The target is a MoaD/ThiS family protein from the Asgard group, or possibly one domain of it: MNIFIHCFGQVRTITNEAKLSIDVPEGSSITQAIDIFVKKFGEELEKLLYREGKLRDFYSIQIDRNNVRNDELSDTKVEMDQTISIIPFVSGG

The starting antibody Fv, with each chain numbered sequentially: VH: QVQLVQSGAEVKKPGASVKVSCKVSGYSINGQIMHWVRQAPGKGLEWMGGFIAEVDLRIYAQKFQGRVTMTEDTSTDTAYMELSSLRSEDTAVYYCATNDLDDTQQNYFDPWGRGTLVTVSS VL: QSALTQPPSASGSPGQSVTISCTGTSSDKYNFDAVSWYQQHPGKAPKLMIYEVSKRASGVPDRFSGSKSGNTASLTVSGLQAEDEADYYCSSYYSKLKEEVFGTGTKVTVL

Computed backbone of the complex, before any changes:
């Protein structure tokens, strides 16, 4: 199924696009979708976004402009044509 | 290029609220990460929180949760920070500072407003 | 308590070098990639000097340099001048609170 990634800052520099389309399996979580996105762009994006194999808490994540807590990303499913935004701003406690 | 113009000094009594403004000149507030930082007399810098109008995201430092509200008026490109239930320990200079949402790697503040002194006196 | 510890003071004579440390906890070393440094003269707003560990802000002389090793970032001011006498703050993301934080501050005196 199709989803969109909305990129800011250095993520946008690596992708060379503000918003891009990727295919993910139906029933994918946000975590799984971000993993597919990171693998598409390789080590440079992985080093930027991940620490110890996990998304840095530094980034705030939205799905269709709704904030998702970083501890809920693996339990939140993405639906067709939704947009995941990776925002370079602290996620908060 | 971007300038931040803050409202004037304020004197408040304990228990009151204060609302400090920060007008963004040169850019739309939508393209900015807006931060609020305070500094008590003779003390260090303390991050209070920030927001991104473009994505309707607001994060408050845990110390200020429940007492701080950060808002904006996009028609005037003005950011606001409101702090309630004031006490003498809230006497400080309150700064706004920005970062460009599309051009940043994050974790820095440039430019800064000149600061707004808020005095809470009994 | 502060998540980023700096020495309270540092001093040097004109032309010398001063190095200021900024130490986070061991758990923050992997998040220490975006440390920034600010200079603040009395009565003035802070001014960005260094961002992303080692990049100088526009208009900042090359005698200001930044580095990191593990959970410690450093600001070095070489060729000290009288106008370098100020308070200096580091800033970084603090993973324990998931917030931006400032260091405790260092007063640099030019003797």

All structures and effects on binding here are computed predictions, not measurements.

Light-chain D28 and A34 have no steady target contact, while light-chain E100 rests on target V90. Do D28N, A34Y and E100W together gain affinity?

No, predicted affinity falls. Y34 and W100 both meet target F58, but heavy-chain contacts with target F58, I87 and V90 disappear. The two rings may crowd the interface.

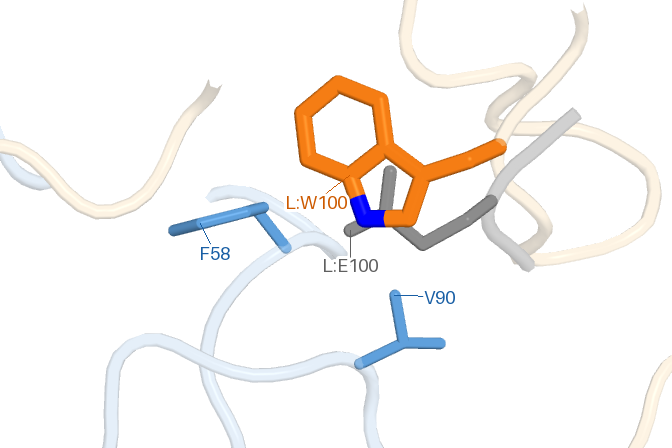
Light-chain E100W beside target F58 and V90, with the old side chain gray, the new orange and the target blue. Each close-up shows one of several predicted models, with close polar atoms joined by dashes; a bond that most other predictions lack is treated as absent in the text.

Heavy-chain L57 lies against target I87 and F89, and heavy-chain L101 against target F8 and P88. What is the verdict on L57A with L101I: tighter, looser or the same?

Far looser, as modelled, with no reliable placement on the target. Shortening one leucine and moving the other's branch point could each spoil hydrophobic packing.

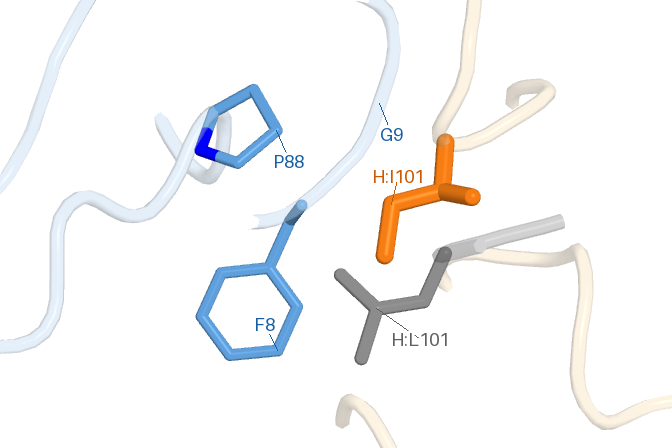
Heavy-chain L101I with target F8, G9 and P88.

Heavy-chain E54 makes a backbone hydrogen bond to target R65, heavy-chain I59 touches target F89 and V90, and heavy-chain T104 grazes target G9 and Q10. Would you expect E54Y, I59Y and T104G to loosen the hold?

No, the predicted hold tightens, and this becomes the working design. Y54 keeps the bond and adds target F8, Y59 extends to target S91 and G92, and G104 remains peripheral. Broader aromatic packing may help, though no substitution is isolated.

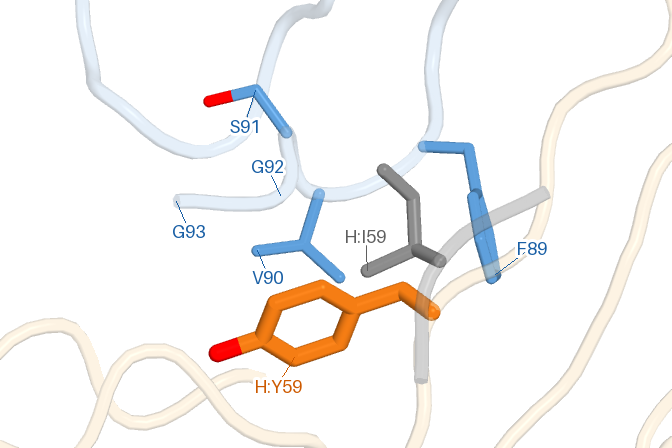
Heavy-chain I59Y along target F89 through G93.

Light-chain Y93 hydrogen-bonds to target D57 and nestles against target D57, F58 and V90. Does Y93L reduce affinity?

Yes, predicted affinity drops sharply. Leucine keeps target F58 and V90 but loses D57, and nearby contacts with target R51 vanish. Hydrophobicity alone seems insufficient here.

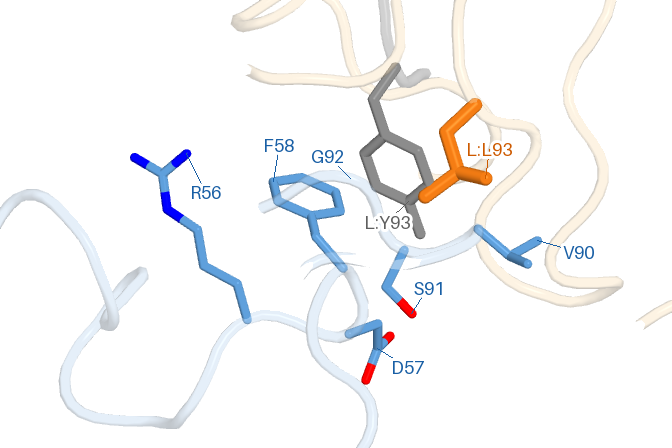
Light-chain Y93L near target D57, F58 and V90.

Heavy-chain I33 sits against target F89. Is I33V a gain-of-affinity substitution?

No, it lowers computed affinity. Valine still touches target F89, but heavy-chain H35 no longer does, suggesting that one carbon fewer slackens the fit around that ring.

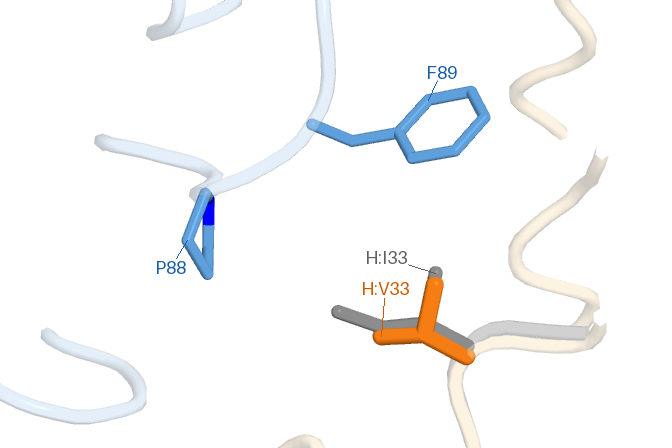
Heavy-chain I33V beside target P88 and F89.

Heavy-chain D56 has no steady partner, heavy-chain Y59 covers target F89 through G92, and light-chain S95 brushes target D57. Is binding tighter, looser or the same with D56Y, Y59W and S95A?

Much looser in the prediction, which finds no dependable pose. Tryptophan may be too bulky for that stretch, but the other substitutions could also be responsible.

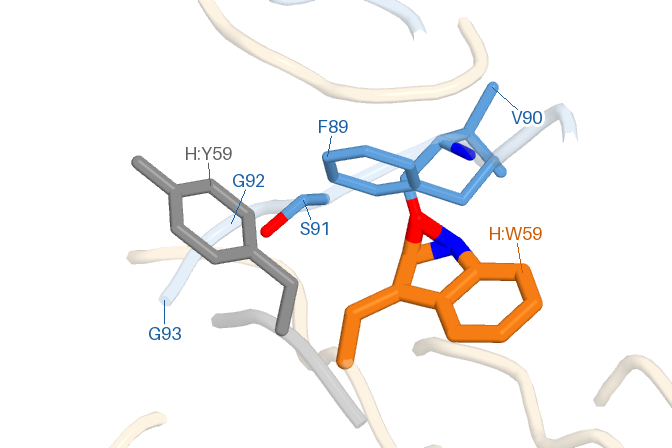
Heavy-chain Y59W with target F89 through G93.

Heavy-chain D102 forms a salt bridge with target R12 and a backbone hydrogen bond with target G9. Should D102F weaken the hold?

No, it strengthens the modelled hold and joins the working design. Phenylalanine keeps the backbone bond and lies against target F8 and R12. That packing apparently outweighs an exposed salt bridge, whose partners water can also satisfy.

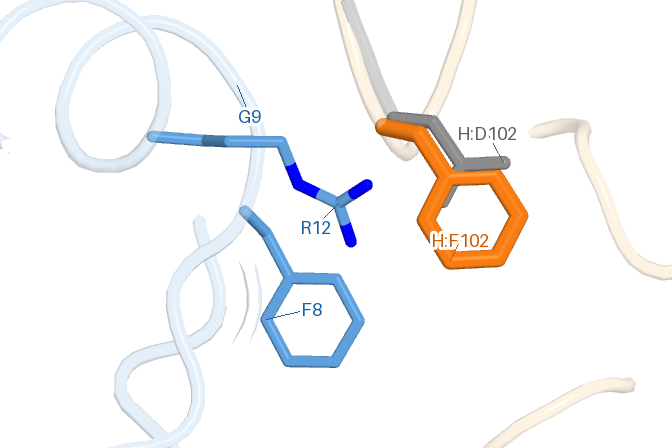
Heavy-chain D102F among target F8, G9 and R12.

Light-chain S95 only skims target R51 and D57. Does S95R lower affinity?

Yes, the predicted loss is large. The new arginine lands near target R51, so repulsion between positive charges is a likely cause.

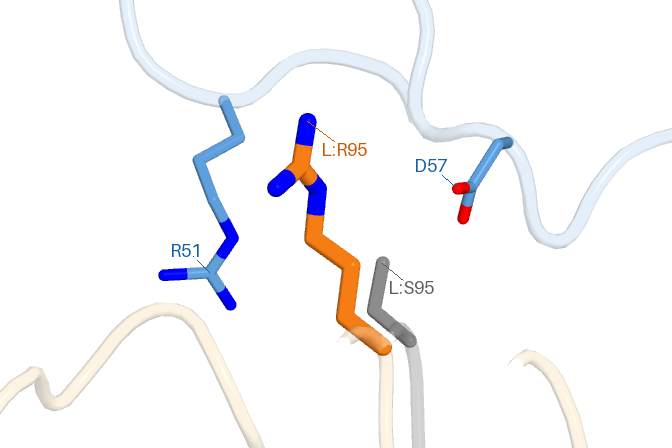
Light-chain S95R near target R51 and D57.

Heavy-chain F102 contacts target F8, G9 and R12, light-chain E52 hydrogen-bonds to target Q10, and light-chain Y93 engages target D57, F58 and V90. Do F102I, E52R and Y93N improve affinity?

No, computed affinity falls steeply. I102 retains its partners, R52 touches target Q10 without the hydrogen bond, and N93 loses target D57 and scarcely reaches the others. Given Y93L, removing the tyrosine is the leading suspect.

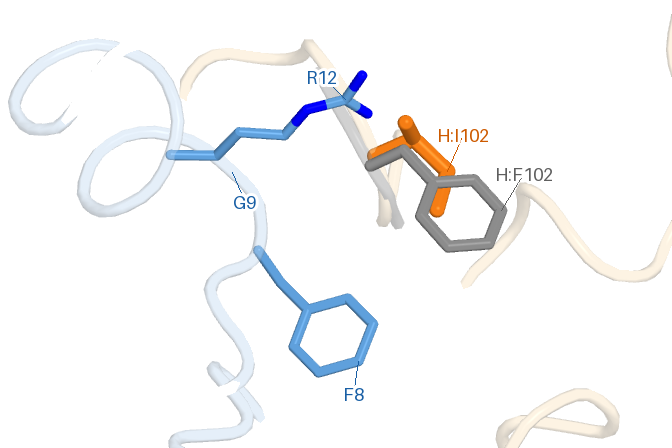
Heavy-chain F102I with target F8, G9 and R12.

Heavy-chain G50 lies just within reach of target F89, and light-chain Y93 still engages target D57, F58 and V90. What is the verdict on G50K with Y93W?

Far looser, by prediction, and in a different pose. K50 hydrogen-bonds to target Q10, and W93 to the backbone of target T13. Either larger side chain may be too big for the original fit.

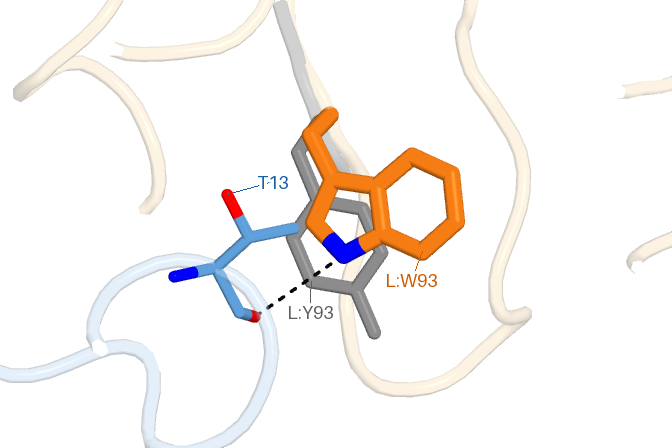
Light-chain Y93W near target T13, with the old binder overlaid on the new pose.

Light-chain A34 has no lasting contact with the target. Would you expect A34Y alone to loosen the hold?

No, the predicted hold is about the same, and the working design keeps alanine. Tyrosine reaches target L48 while light-chain Y30 loses its packing on target R51, so gains and losses may cancel.

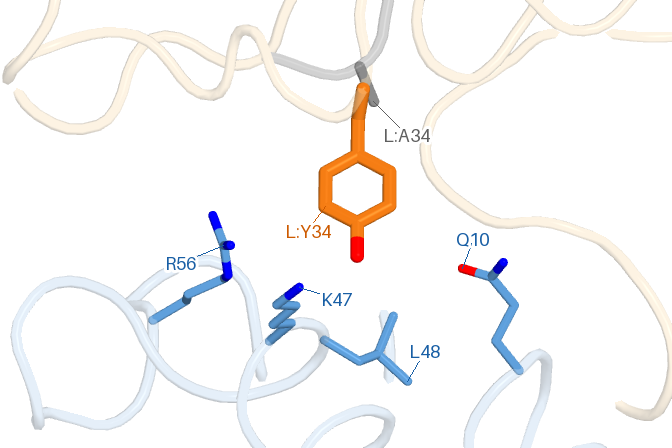
Light-chain A34Y near target Q10, K47, L48 and R56.

Heavy-chain Y54 leans on target F8 and bonds through its backbone to target R65. Does Y54P reduce affinity?

Yes, greatly, as modelled. Both contacts disappear. Proline lacks the aromatic ring and a backbone NH, and its rigidity may distort this CDR-H2 loop.

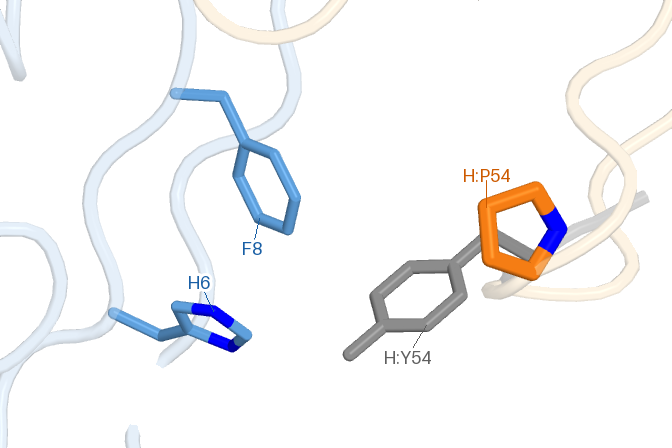
Heavy-chain Y54P near target H6 and F8.

Light-chain Y30 rests on target R51 and makes a backbone hydrogen bond to it. Is Y30F a gain-of-affinity substitution?

No, predicted affinity is essentially unchanged, so tyrosine stays. The packing goes but the backbone bond survives, suggesting that the hydroxyl matters little.

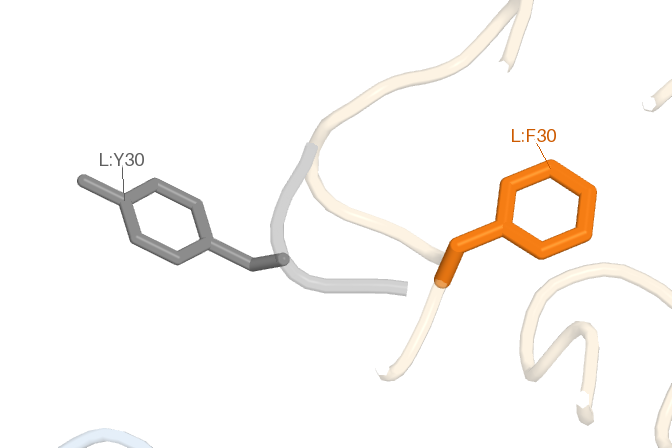
Light-chain Y30F, with the old binder overlaid on the new pose and no target residue close enough to draw.

Heavy-chain G104 grazes target G9 and Q10, while light-chain D33 pairs with target R56. Do G104R and D33E make binding tighter, looser or the same?

Looser, in the model. R104 reaches target T13 and N16, and E33 forms salt bridges with target R51 and R56, but heavy-chain F102 slips off target R12. The new polar contacts may come at the expense of existing packing.

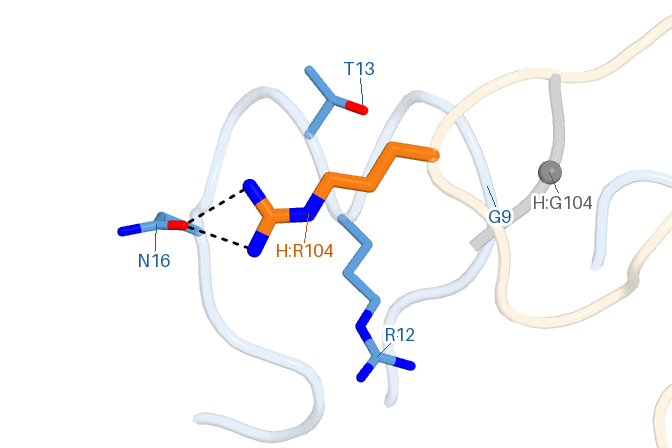
Heavy-chain G104R near target G9, R12, T13 and N16, with the old binder overlaid on the new pose.

Heavy-chain Q105 touches and hydrogen-bonds to target Q10, and light-chain E100 now only brushes target F58. Should Q105R with E100W loosen the hold?

No, the computed hold tightens, and both enter the working design. R105 lies against target Q10 without the hydrogen bond, W100 meets target F58, and light-chain K98 gains target V90. Aromatic packing may help, but E100W also appeared in the weaker first trial, and neither substitution is tested alone.

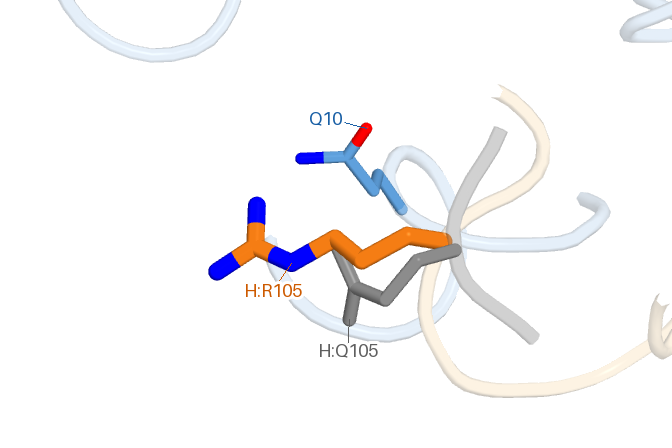
Heavy-chain Q105R beside target Q10.

Light-chain N31 skims target R51, and light-chain A34 has no steady contact. Do N31D and A34Y reduce affinity?

Yes, predicted affinity declines. D31 pairs with target R56 and Y34 contacts target L48, R56 and F58, but heavy-chain F102 loses its backbone bond to target G9. As in the first trial, Y34 and W100 may compete for space.

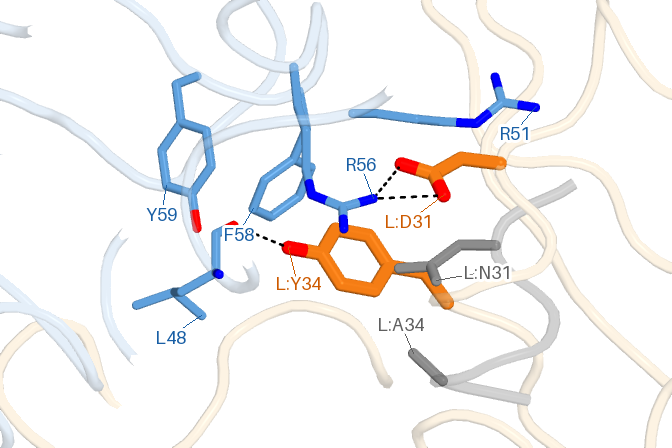
Light-chain A34Y and N31D near target L48, R51, R56 and F58.

Heavy-chain Q106 touches target G9 and P88 and hydrogen-bonds to the backbone of target Q10, while light-chain D28 has no steady partner. Do Q106I and D28N gain affinity?

No, modelled affinity decreases. I106 trades target G9 for F58 while keeping P88 and a backbone bond to Q10, and N28 gains a backbone bond to target R51. Losing glutamine's polar tip may hurt, though the contacts give no clear explanation.

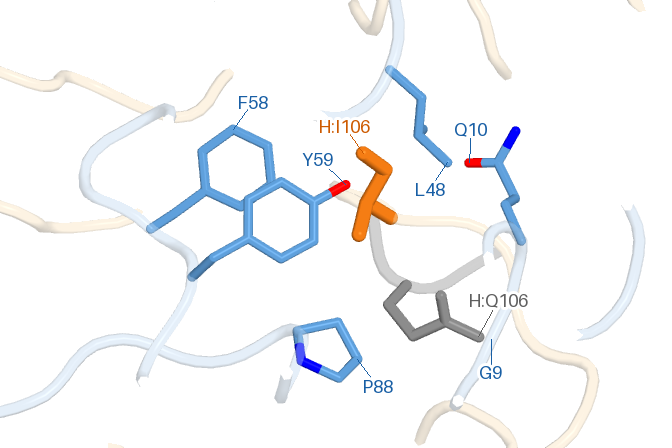
Heavy-chain Q106I among target G9, Q10, F58 and P88.

Light-chain D28 lacks a steady contact, and light-chain N31 just reaches target R51. What is the verdict on D28N with N31D?

About the same, as predicted, so neither is kept. N28 finds no partner, and D31's salt bridge with target R56 seems to add little. This points toward Q106I in the previous loss, and A34Y in the one before.

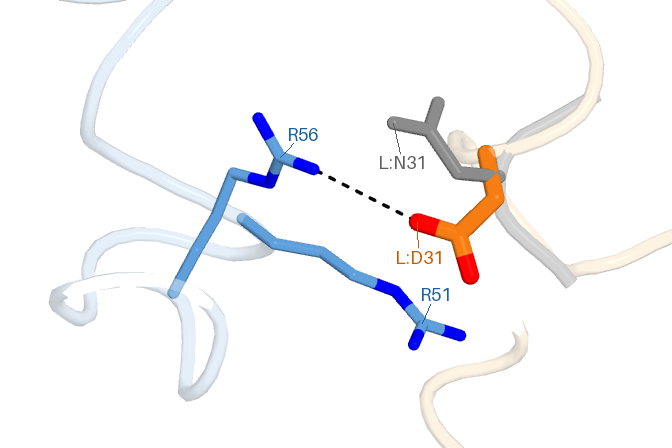
Light-chain N31D near target R51 and R56.

The best design carries heavy-chain E54Y, I59Y, D102F, T104G and Q105R with light-chain E100W. Its interface is confidently modelled, and it is predicted to bind far better than the start: VH: QVQLVQSGAEVKKPGASVKVSCKVSGYSINGQIMHWVRQAPGKGLEWMGGFIAYVDLRYYAQKFQGRVTMTEDTSTDTAYMELSSLRSEDTAVYYCATNDLFDGRQNYFDPWGRGTLVTVSS VL: QSALTQPPSASGSPGQSVTISCTGTSSDKYNFDAVSWYQQHPGKAPKLMIYEVSKRASGVPDRFSGSKSGNTASLTVSGLQAEDEADYYCSSYYSKLKEWVFGTGTKVTVL

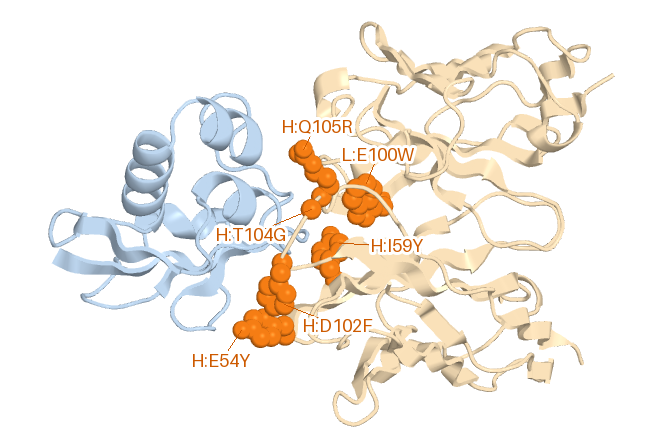
The final complex, with the target pale blue, the binder pale orange and the changed side chains as orange spheres.

What does this target want from a binder? The predictions favor close hydrophobic and aromatic packing. Target F89 is surrounded by heavy-chain I33, H35, I52, L57 and Y59, while target F8 takes heavy-chain Y54, L101 and F102. Backbone hydrogen bonds from heavy-chain 54, 55, 101, 102 and 104 secure these loops, and heavy-chain R105 and Q106 meet target Q10. Light-chain 93 appears to need tyrosine, whose ring and hydroxyl suit target F58, V90 and D57, with light-chain W100 alongside.

The predictions argue against trimming heavy-chain I33, placing proline at heavy-chain 54 or putting arginine at light-chain 95, near target R51. Less certainly, they discourage bulk at heavy-chain 50 and 104, or at light-chain 34 alongside W100. Extra salt bridges to target R51 and R56 bring no evident predicted gain.